Student: The target is a STAS/SEC14 domain-containing protein: MKISTTQKRLEELSEIKYEVHIGKSSEVNYLEIMVLKFMGVYGFGSTGNSDAIFMRAIGEAVLEAWEPGALIIDLSELSYEWGDQLEYVFGMGSYKYRDMPFPIALIVGDKSEEAIRTLLVGIKSTKGLNEIGWVFKEISDAWNYIETKLKEYDSQKLL

The starting nanobody, numbered sequentially, is: QVQLQESGGGLVQAGGSLTLSCAVSGLIRRILVNGWFRQAPGKEREFVAAITVFNGDTYYTDSVKGRFTISRDNAKNTVFLQMNSLKPEDTAVYYCAALERYQLELLDKPEEYNYWGQGTQVTVSS

Folding the sequences together gives this model.
Amino acid sequence: MKISTTQKRLEELSEIKYEVHIGKSSEVNYLEIMVLKFMGVYGFGSTGNSDAIFMRAIGEAVLEAWEPGALIIDLSELSYEWGDQLEYVFGMGSYKYRDMPFPIALIVGDKSEEAIRTLLVGIKSTKGLNEIGWVFKEISDAWNYIETKLKEYDSQKLL
Amino acid sequence: QVQLQESGGGLVQAGGSLTLSCAVSGLIRRILVNGWFRQAPGKEREFVAAITVFNGDTYYTDSVKGRFTISRDNAKNTVFLQMNSLKPEDTAVYYCAALERYQLELLDKPEEYNYWGQGTQVTVSS
Repeated sequence: MKISTTQKRLEELSEIKYEVHIGKSSEVNYLEIMVLKFMGVYGFGSTGNSDAIFMRAIGEAVLEAWEPGALIIDLSELSYEWGDQLEYVFGMGSYKYRDMPFPIALIVGDKSEEAIRTLLVGIKSTKGLNEIGWVFKEISDAWNYIETKLKEYDSQKLL
Repeated sequence: QVQLQESGGGLVQAGGSLTLSCAVSGLIRRILVNGWFRQAPGKEREFVAAITVFNGDTYYTDSVKGRFTISRDNAKNTVFLQMNSLKPEDTAVYYCAALERYQLELLDKPEEYNYWGQGTQVTVSS
């Protein structure tokens, strides 16, 4: 029996870039809010599956590294047209934060807005993004949503 | 690959309360929604409630709003349905389900759910 291995790097999965920004919650001042931004082009259909794997893997890693109390996923500079596997990205942190609430919000941009709407509400739906309670077009609205959720959970002694 | 097991069903008098549990196991990383459905004899399976895994948002059919509460214990991968103010028309087999999609139009559509439990009987006597 011969043992054969091939070297792998995470960057082989995607050309998407990311940035991590961290700020302090004003409502729950011992917690931090992470903004995880993805930039580039998400592949069309199944060619984007490796992008989703990369984005989820990066998300889990940065959540482990900095352990924020909440997350904003910023897709405002991501081009996204179609692909079911993007939903997989929204599950990041679910295992790590399994013992506590971990609110997540999403920011969409001009090159992702309609595709995200149809992904989350349905291609036949006439419902807008405003009917998805955790998806926003502006960082300020996403931040306010997160602060509201953190305040609610803190008042319930869940944090 | 994903297994769901309901428990907590039984006989209860009208106006009473009951809590259903659903243990979720297996390859659960792709599950985004957990749901409860019910089926009375001679009727089609109907949506009761759903909860999202990551934000805990909840959705209910109109006939149970204010009486039923869906919740999830993420640490134990267990979904609950707290049923209060039970009525004879709540009598049904209750099914736990899991969905690998997060799409609002699919939450109440049993044909879209990927995994199902075996069901637990709830009987509400008058």

All structures and outcomes here are computed predictions, untested by experiment.

What does I31L/G56F/D57A do? Ile31 in CDR1 and Gly56 in CDR2 have no steady contacts, while Asp57 grazes the target's Trp134.

Tutor: It is predicted to improve binding and becomes the parent sequence. Leu31 stays free, but Phe56 packs on the target's Pro101 and Ala57 on Trp134. The binder's Tyr59 gains hydrogen bonds to Trp134 and the Ile132 backbone. Nonpolar side chains probably suit this surface, though no single mutation can be credited.

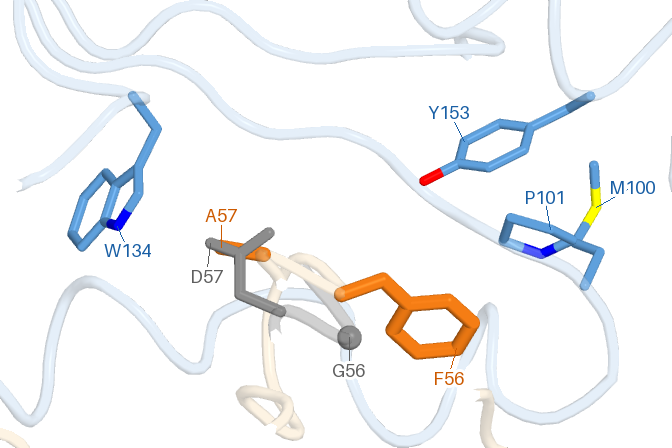
G56F and D57A near target Pro101 and Trp134, with old side chains gray, new ones orange and target residues blue. Here and below, any dashes link polar atoms that lie close in one sampled model; the description keeps to bonds found in a majority of the models.

Student: And Y102F, in CDR3? Tyr102 rests against the target's Leu120 and Trp134.

Tutor: This variant is predicted to bind better and is carried forward. Phe102 keeps both contacts and adds the target's Ile132. That greasy patch presumably prefers a ring without a hydroxyl.

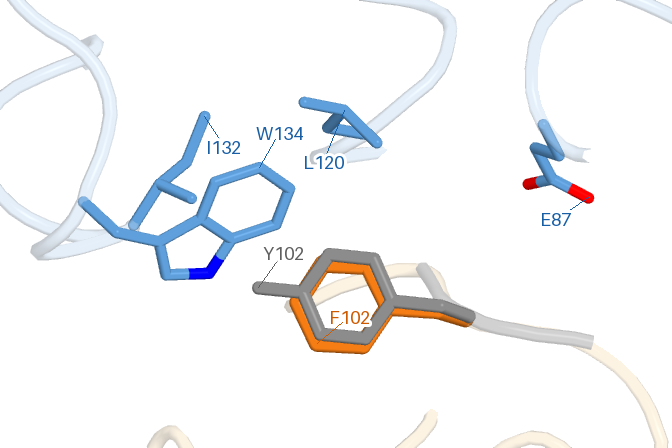
Y102F with target Leu120, Ile132 and Trp134.

Student: What about F56I/E105G? Phe56 lies on the target's Pro101. Glu105, in CDR3, hydrogen-bonds to the target's Ser125 and Val121 backbone, and forms a salt bridge with Lys127.

Tutor: It is expected to be a much weaker binder. Ile56 leaves Pro101 and only brushes the target's Tyr153, while Gly105 retains just the backbone bond. Either the lost ring packing or the lost polar contacts could be responsible.

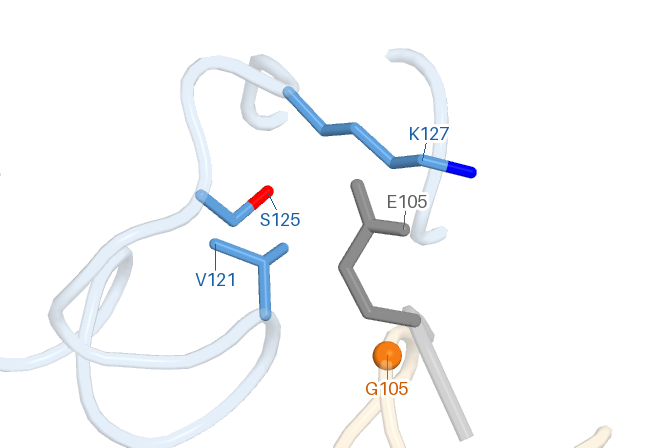
E105G with target Val121, Ser125 and Lys127.

Student: Next is Q103S/D108P, in CDR3. Gln103 hydrogen-bonds to the target's Leu119 backbone, and Asp108 has no regular partner.

Tutor: The pair is predicted to impair binding. Ser103 bonds to the target's Gly122 backbone instead, and Pro108 makes no lasting contact. The binder's Leu104 and Glu105 lose some packing, perhaps because proline constrains the loop.

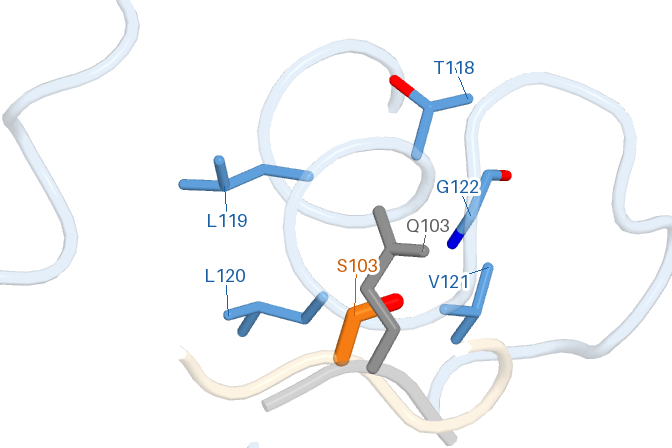
Q103S with target Leu119 and Gly122.

Student: How does L32G/E105D fare? Leu32 in CDR1 skims the target's Glu87, and Glu105 holds Val121, Ser125 and Lys127.

Tutor: It is predicted to boost binding, making it the new parent sequence. Asp105 preserves the hydrogen bonds and salt bridge with a shorter side chain. Gly32 has no steady contact, but the binder's Arg29 and Leu31 now reach Glu87. CDR1 may settle more easily, or the shorter acid may fit better.

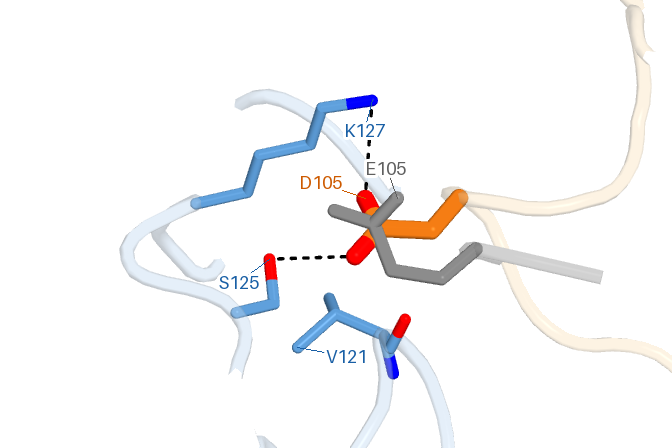
E105D with target Val121, Ser125 and Lys127.

Student: What happens with N55S/F102W? Asn55 in CDR2 hydrogen-bonds to the backbone of the target's strand residue Ile104. The binder's Phe102 packs on target Leu120 and Trp134.

Tutor: Predicted binding is far worse, with no reliable placement of the nanobody. Serine may be too short for that bond, or tryptophan too bulky for the patch.

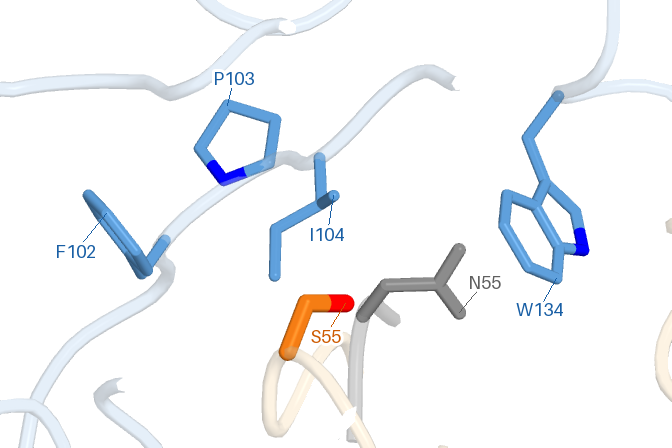
N55S near target Ile104 and Trp134.

Student: Consider T58V/Q103R/L104D. Thr58 in CDR2 grazes the target's Lys149, and Gln103 now only skims target residues 119 to 122. The binder's Leu104 shares a backbone hydrogen bond with target Leu120 and packs against Val121, Lys127, Glu131 and Ile132.

Tutor: This is predicted to diminish binding greatly, and the pose becomes uncertain. One plausible cause is Asp104, which would put a charge among nonpolar groups and near Glu131, but the other mutations could contribute.

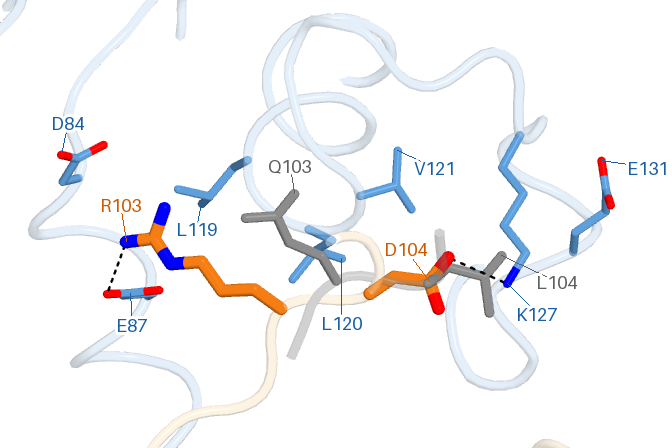
L104D and Q103R near target Leu120, Val121 and Glu131.

Student: And F102Y/D105Y? Phe102 sits on the target's Leu120 and Trp134, while Asp105 engages Val121, Ser125 and Lys127.

Tutor: A far weaker binder is expected, without a dependable pose. Tyr102 restores a hydroxyl that was already disfavored, and Tyr105 cannot form a salt bridge, so both probably cost something.

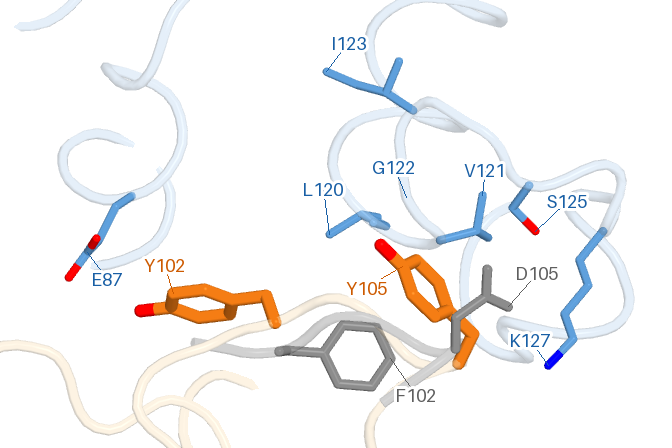
D105Y and F102Y laid onto the parent's pose, near target Leu120, Ser125 and Lys127.

Student: What of F56I/Y59F/L104I? Phe56 covers the target's Pro101, Tyr59 hydrogen-bonds to Ile132 and Trp134, and the binder's Leu104 nestles between target Val121 and Ile132.

Tutor: These are predicted to impair binding severely, leaving no trustworthy pose. Though they look conservative, they remove a ring at 56, a hydroxyl at 59 and leucine's shape at 104. Any of those could matter.

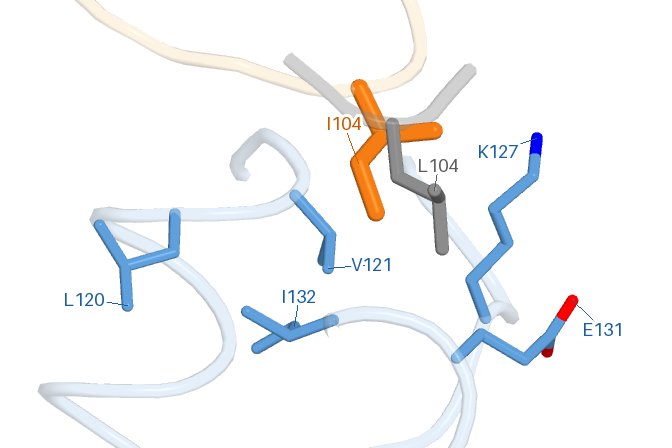
L104I with target Val121, Lys127, Glu131 and Ile132.

Student: Now N34D/T52V/Q103V. Asn34 in CDR1 and Thr52 in CDR2 lack steady contacts, and Gln103 lightly touches the target's Leu119 through Gly122.

Tutor: This variant is expected to be a stronger binder and takes over as the parent sequence. Asp34 and Val52 stay off the target, and Val103 only brushes it. The binder's Leu31 gains packing on target Tyr88, and Phe54 on Gly91, while Arg29 loses its salt bridge to Glu87. The contacts offer no clear explanation.

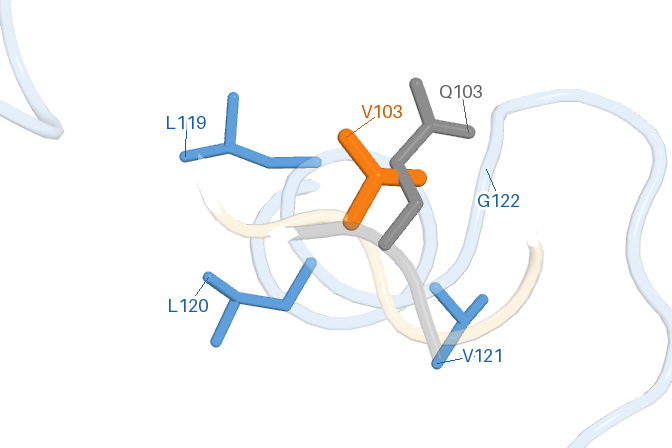
Q103V beside target Leu120, Val121 and Gly122.

Student: Does I28L/L107I matter? Neither Ile28 in CDR1 nor Leu107 in CDR3 consistently touches the target.

Tutor: Predicted binding is about the same, so the parent sequence stays. The replacements make no steady contacts either, which probably explains the tolerance.

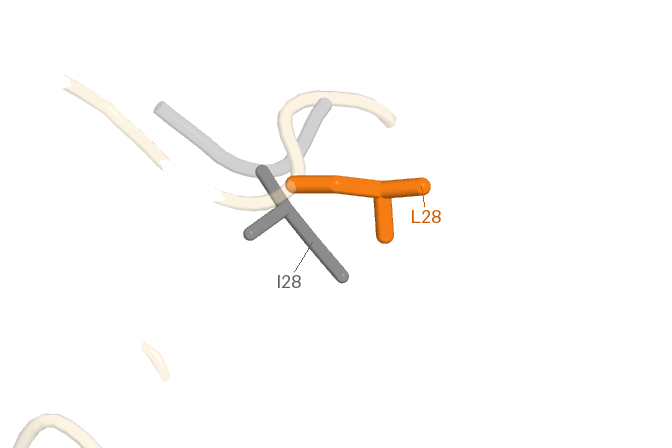
I28L, with no target residue close enough to draw.

Student: What about L31E/N55H/R101K? Leu31 packs on the target's helical Glu87 and Tyr88, and Asn55 bonds to the target's Ile104 backbone. Arg101 in CDR3 forms a salt bridge with Glu87.

Tutor: It is predicted to bind much worse. Glu31 brings a negative charge near Glu87, and Lys101 still touches that residue but loses the salt bridge. His55 bonds to the target's Phe90 backbone instead, and the binder's Phe54 leaves Trp134. Charge repulsion and disturbed CDR2 packing are both plausible causes.

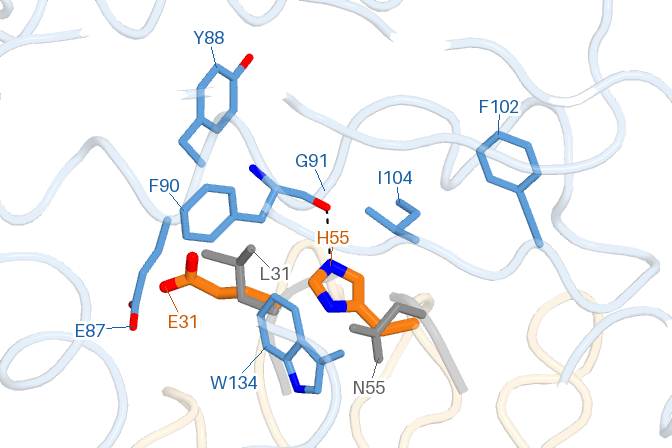
N55H and L31E with target Glu87, Tyr88, Phe90 and Ile104.

Student: And L104R alone? The binder's Leu104 contacts the target's Leu120, Val121, Lys127, Glu131 and Ile132.

Tutor: That one mutation is predicted to diminish binding sharply, and no convincing pose emerges. A long, charged side chain seems unsuited to this site, even with Glu131 nearby. Together with the aspartate and isoleucine variants, it suggests a preference for leucine's shape and nonpolar character.

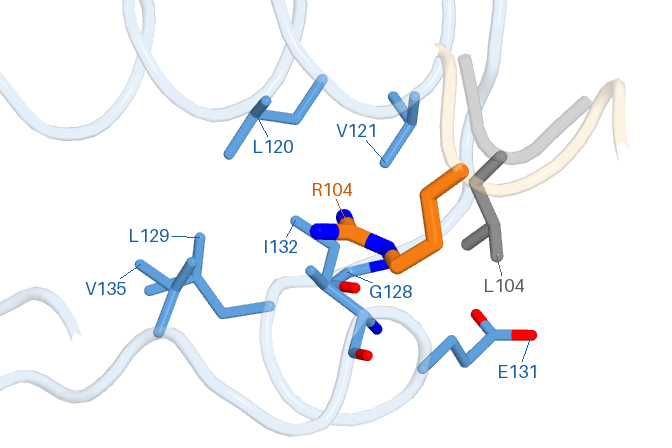
L104R laid onto the parent's pose, near target Val121, Glu131 and Ile132.

Student: How about E111D? Glu111 in CDR3 has no stable target contact.

Tutor: Binding is predicted to change little, and the mutation is not kept. Asp111 likewise stays clear of the target, so the acid's length probably matters little.

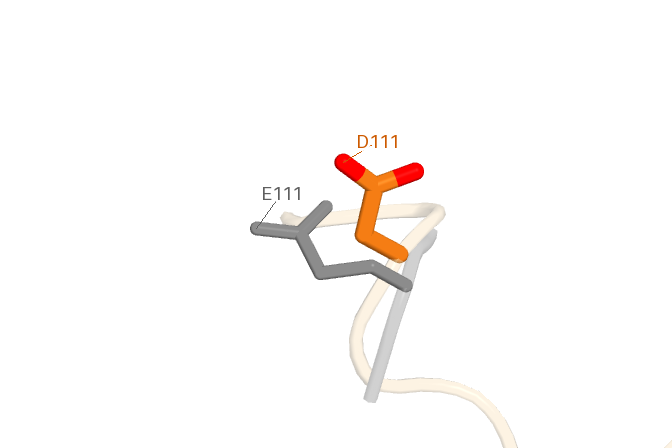
E111D, with no target residue close enough to draw.

Student: What does R29Y do? Arg29 in CDR1 no longer has a steady target partner.

Tutor: It is expected to bind much like the parent sequence, which remains in place. Tyr29 finds no partner either, so the charge here appears dispensable.

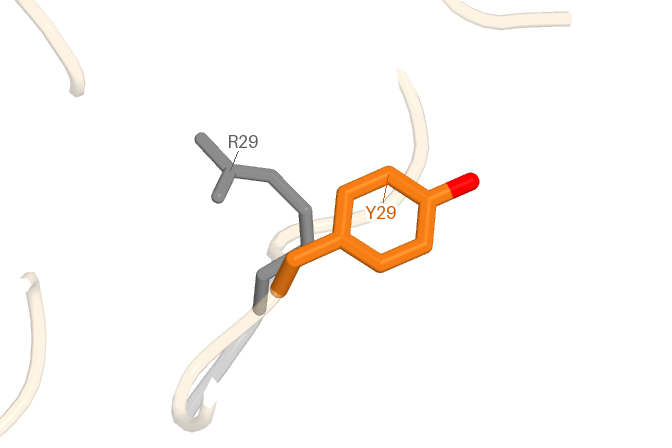
R29Y, with no target residue close enough to draw.

Student: And L31F? Leu31 leans on the target's Glu87 and Tyr88.

Tutor: Predicted binding is essentially unchanged, so leucine stays. Phe31 keeps the Tyr88 contact and gives up Glu87, suggesting this spot accepts different nonpolar shapes.

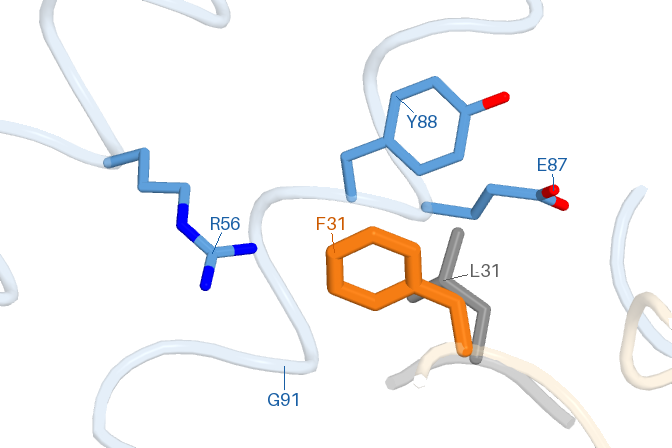
L31F with target Glu87 and Tyr88.

Student: Which design is best overall?

Tutor: The one reached with N34D/T52V/Q103V, which also carries I31L/G56F/D57A, Y102F and L32G/E105D. It is predicted to bind far better than the start, with a confidently modelled interface.

Its sequence is: QVQLQESGGGLVQAGGSLTLSCAVSGLIRRLGVDGWFRQAPGKEREFVAAIVVFNFATYYTDSVKGRFTISRDNAKNTVFLQMNSLKPEDTAVYYCAALERFVLDLLDKPEEYNYWGQGTQVTVSS

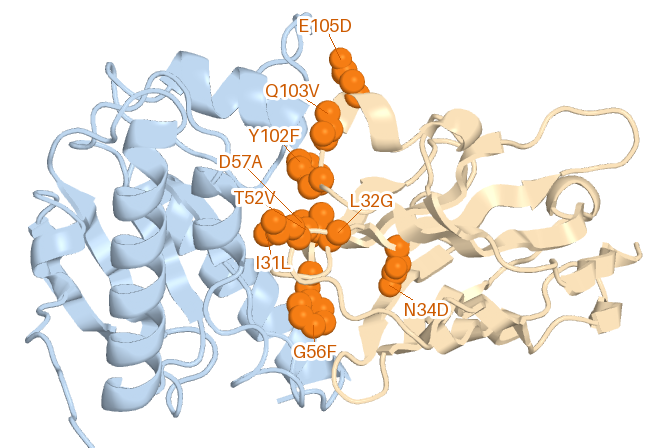
The final complex, with target pale blue, binder pale orange and side chains that differ from the start as orange spheres.

Student: So what does this target want from a binder?

Tutor: The predictions favor nonpolar packing bordered by specific polar contacts. In CDR3, that means phenylalanine at 102 against the target's Leu120, Ile132 and Trp134, and leucine at 104 against Val121 and Ile132. Around these, they favor arginine at 101 for the target's Glu87 and an acid at 105 for Ser125 and Lys127.

In CDR2, the favored design has Phe54 and Ala57 on the target's Trp134, Phe56 on Pro101, and Asn55 and Tyr59 supplying hydrogen bonds. Binder position 31 takes leucine or phenylalanine against target Tyr88, while framework Asn74 and Ala75 meet the target's Arg98 loop.

The clearest things to avoid are arginine at binder position 104 and a hydroxyl at 102. On less direct evidence, from combined mutations, the predictions also discourage an acid at 31 or 104, losing the acid at 105, and replacing Asn55, Phe56 or Tyr59.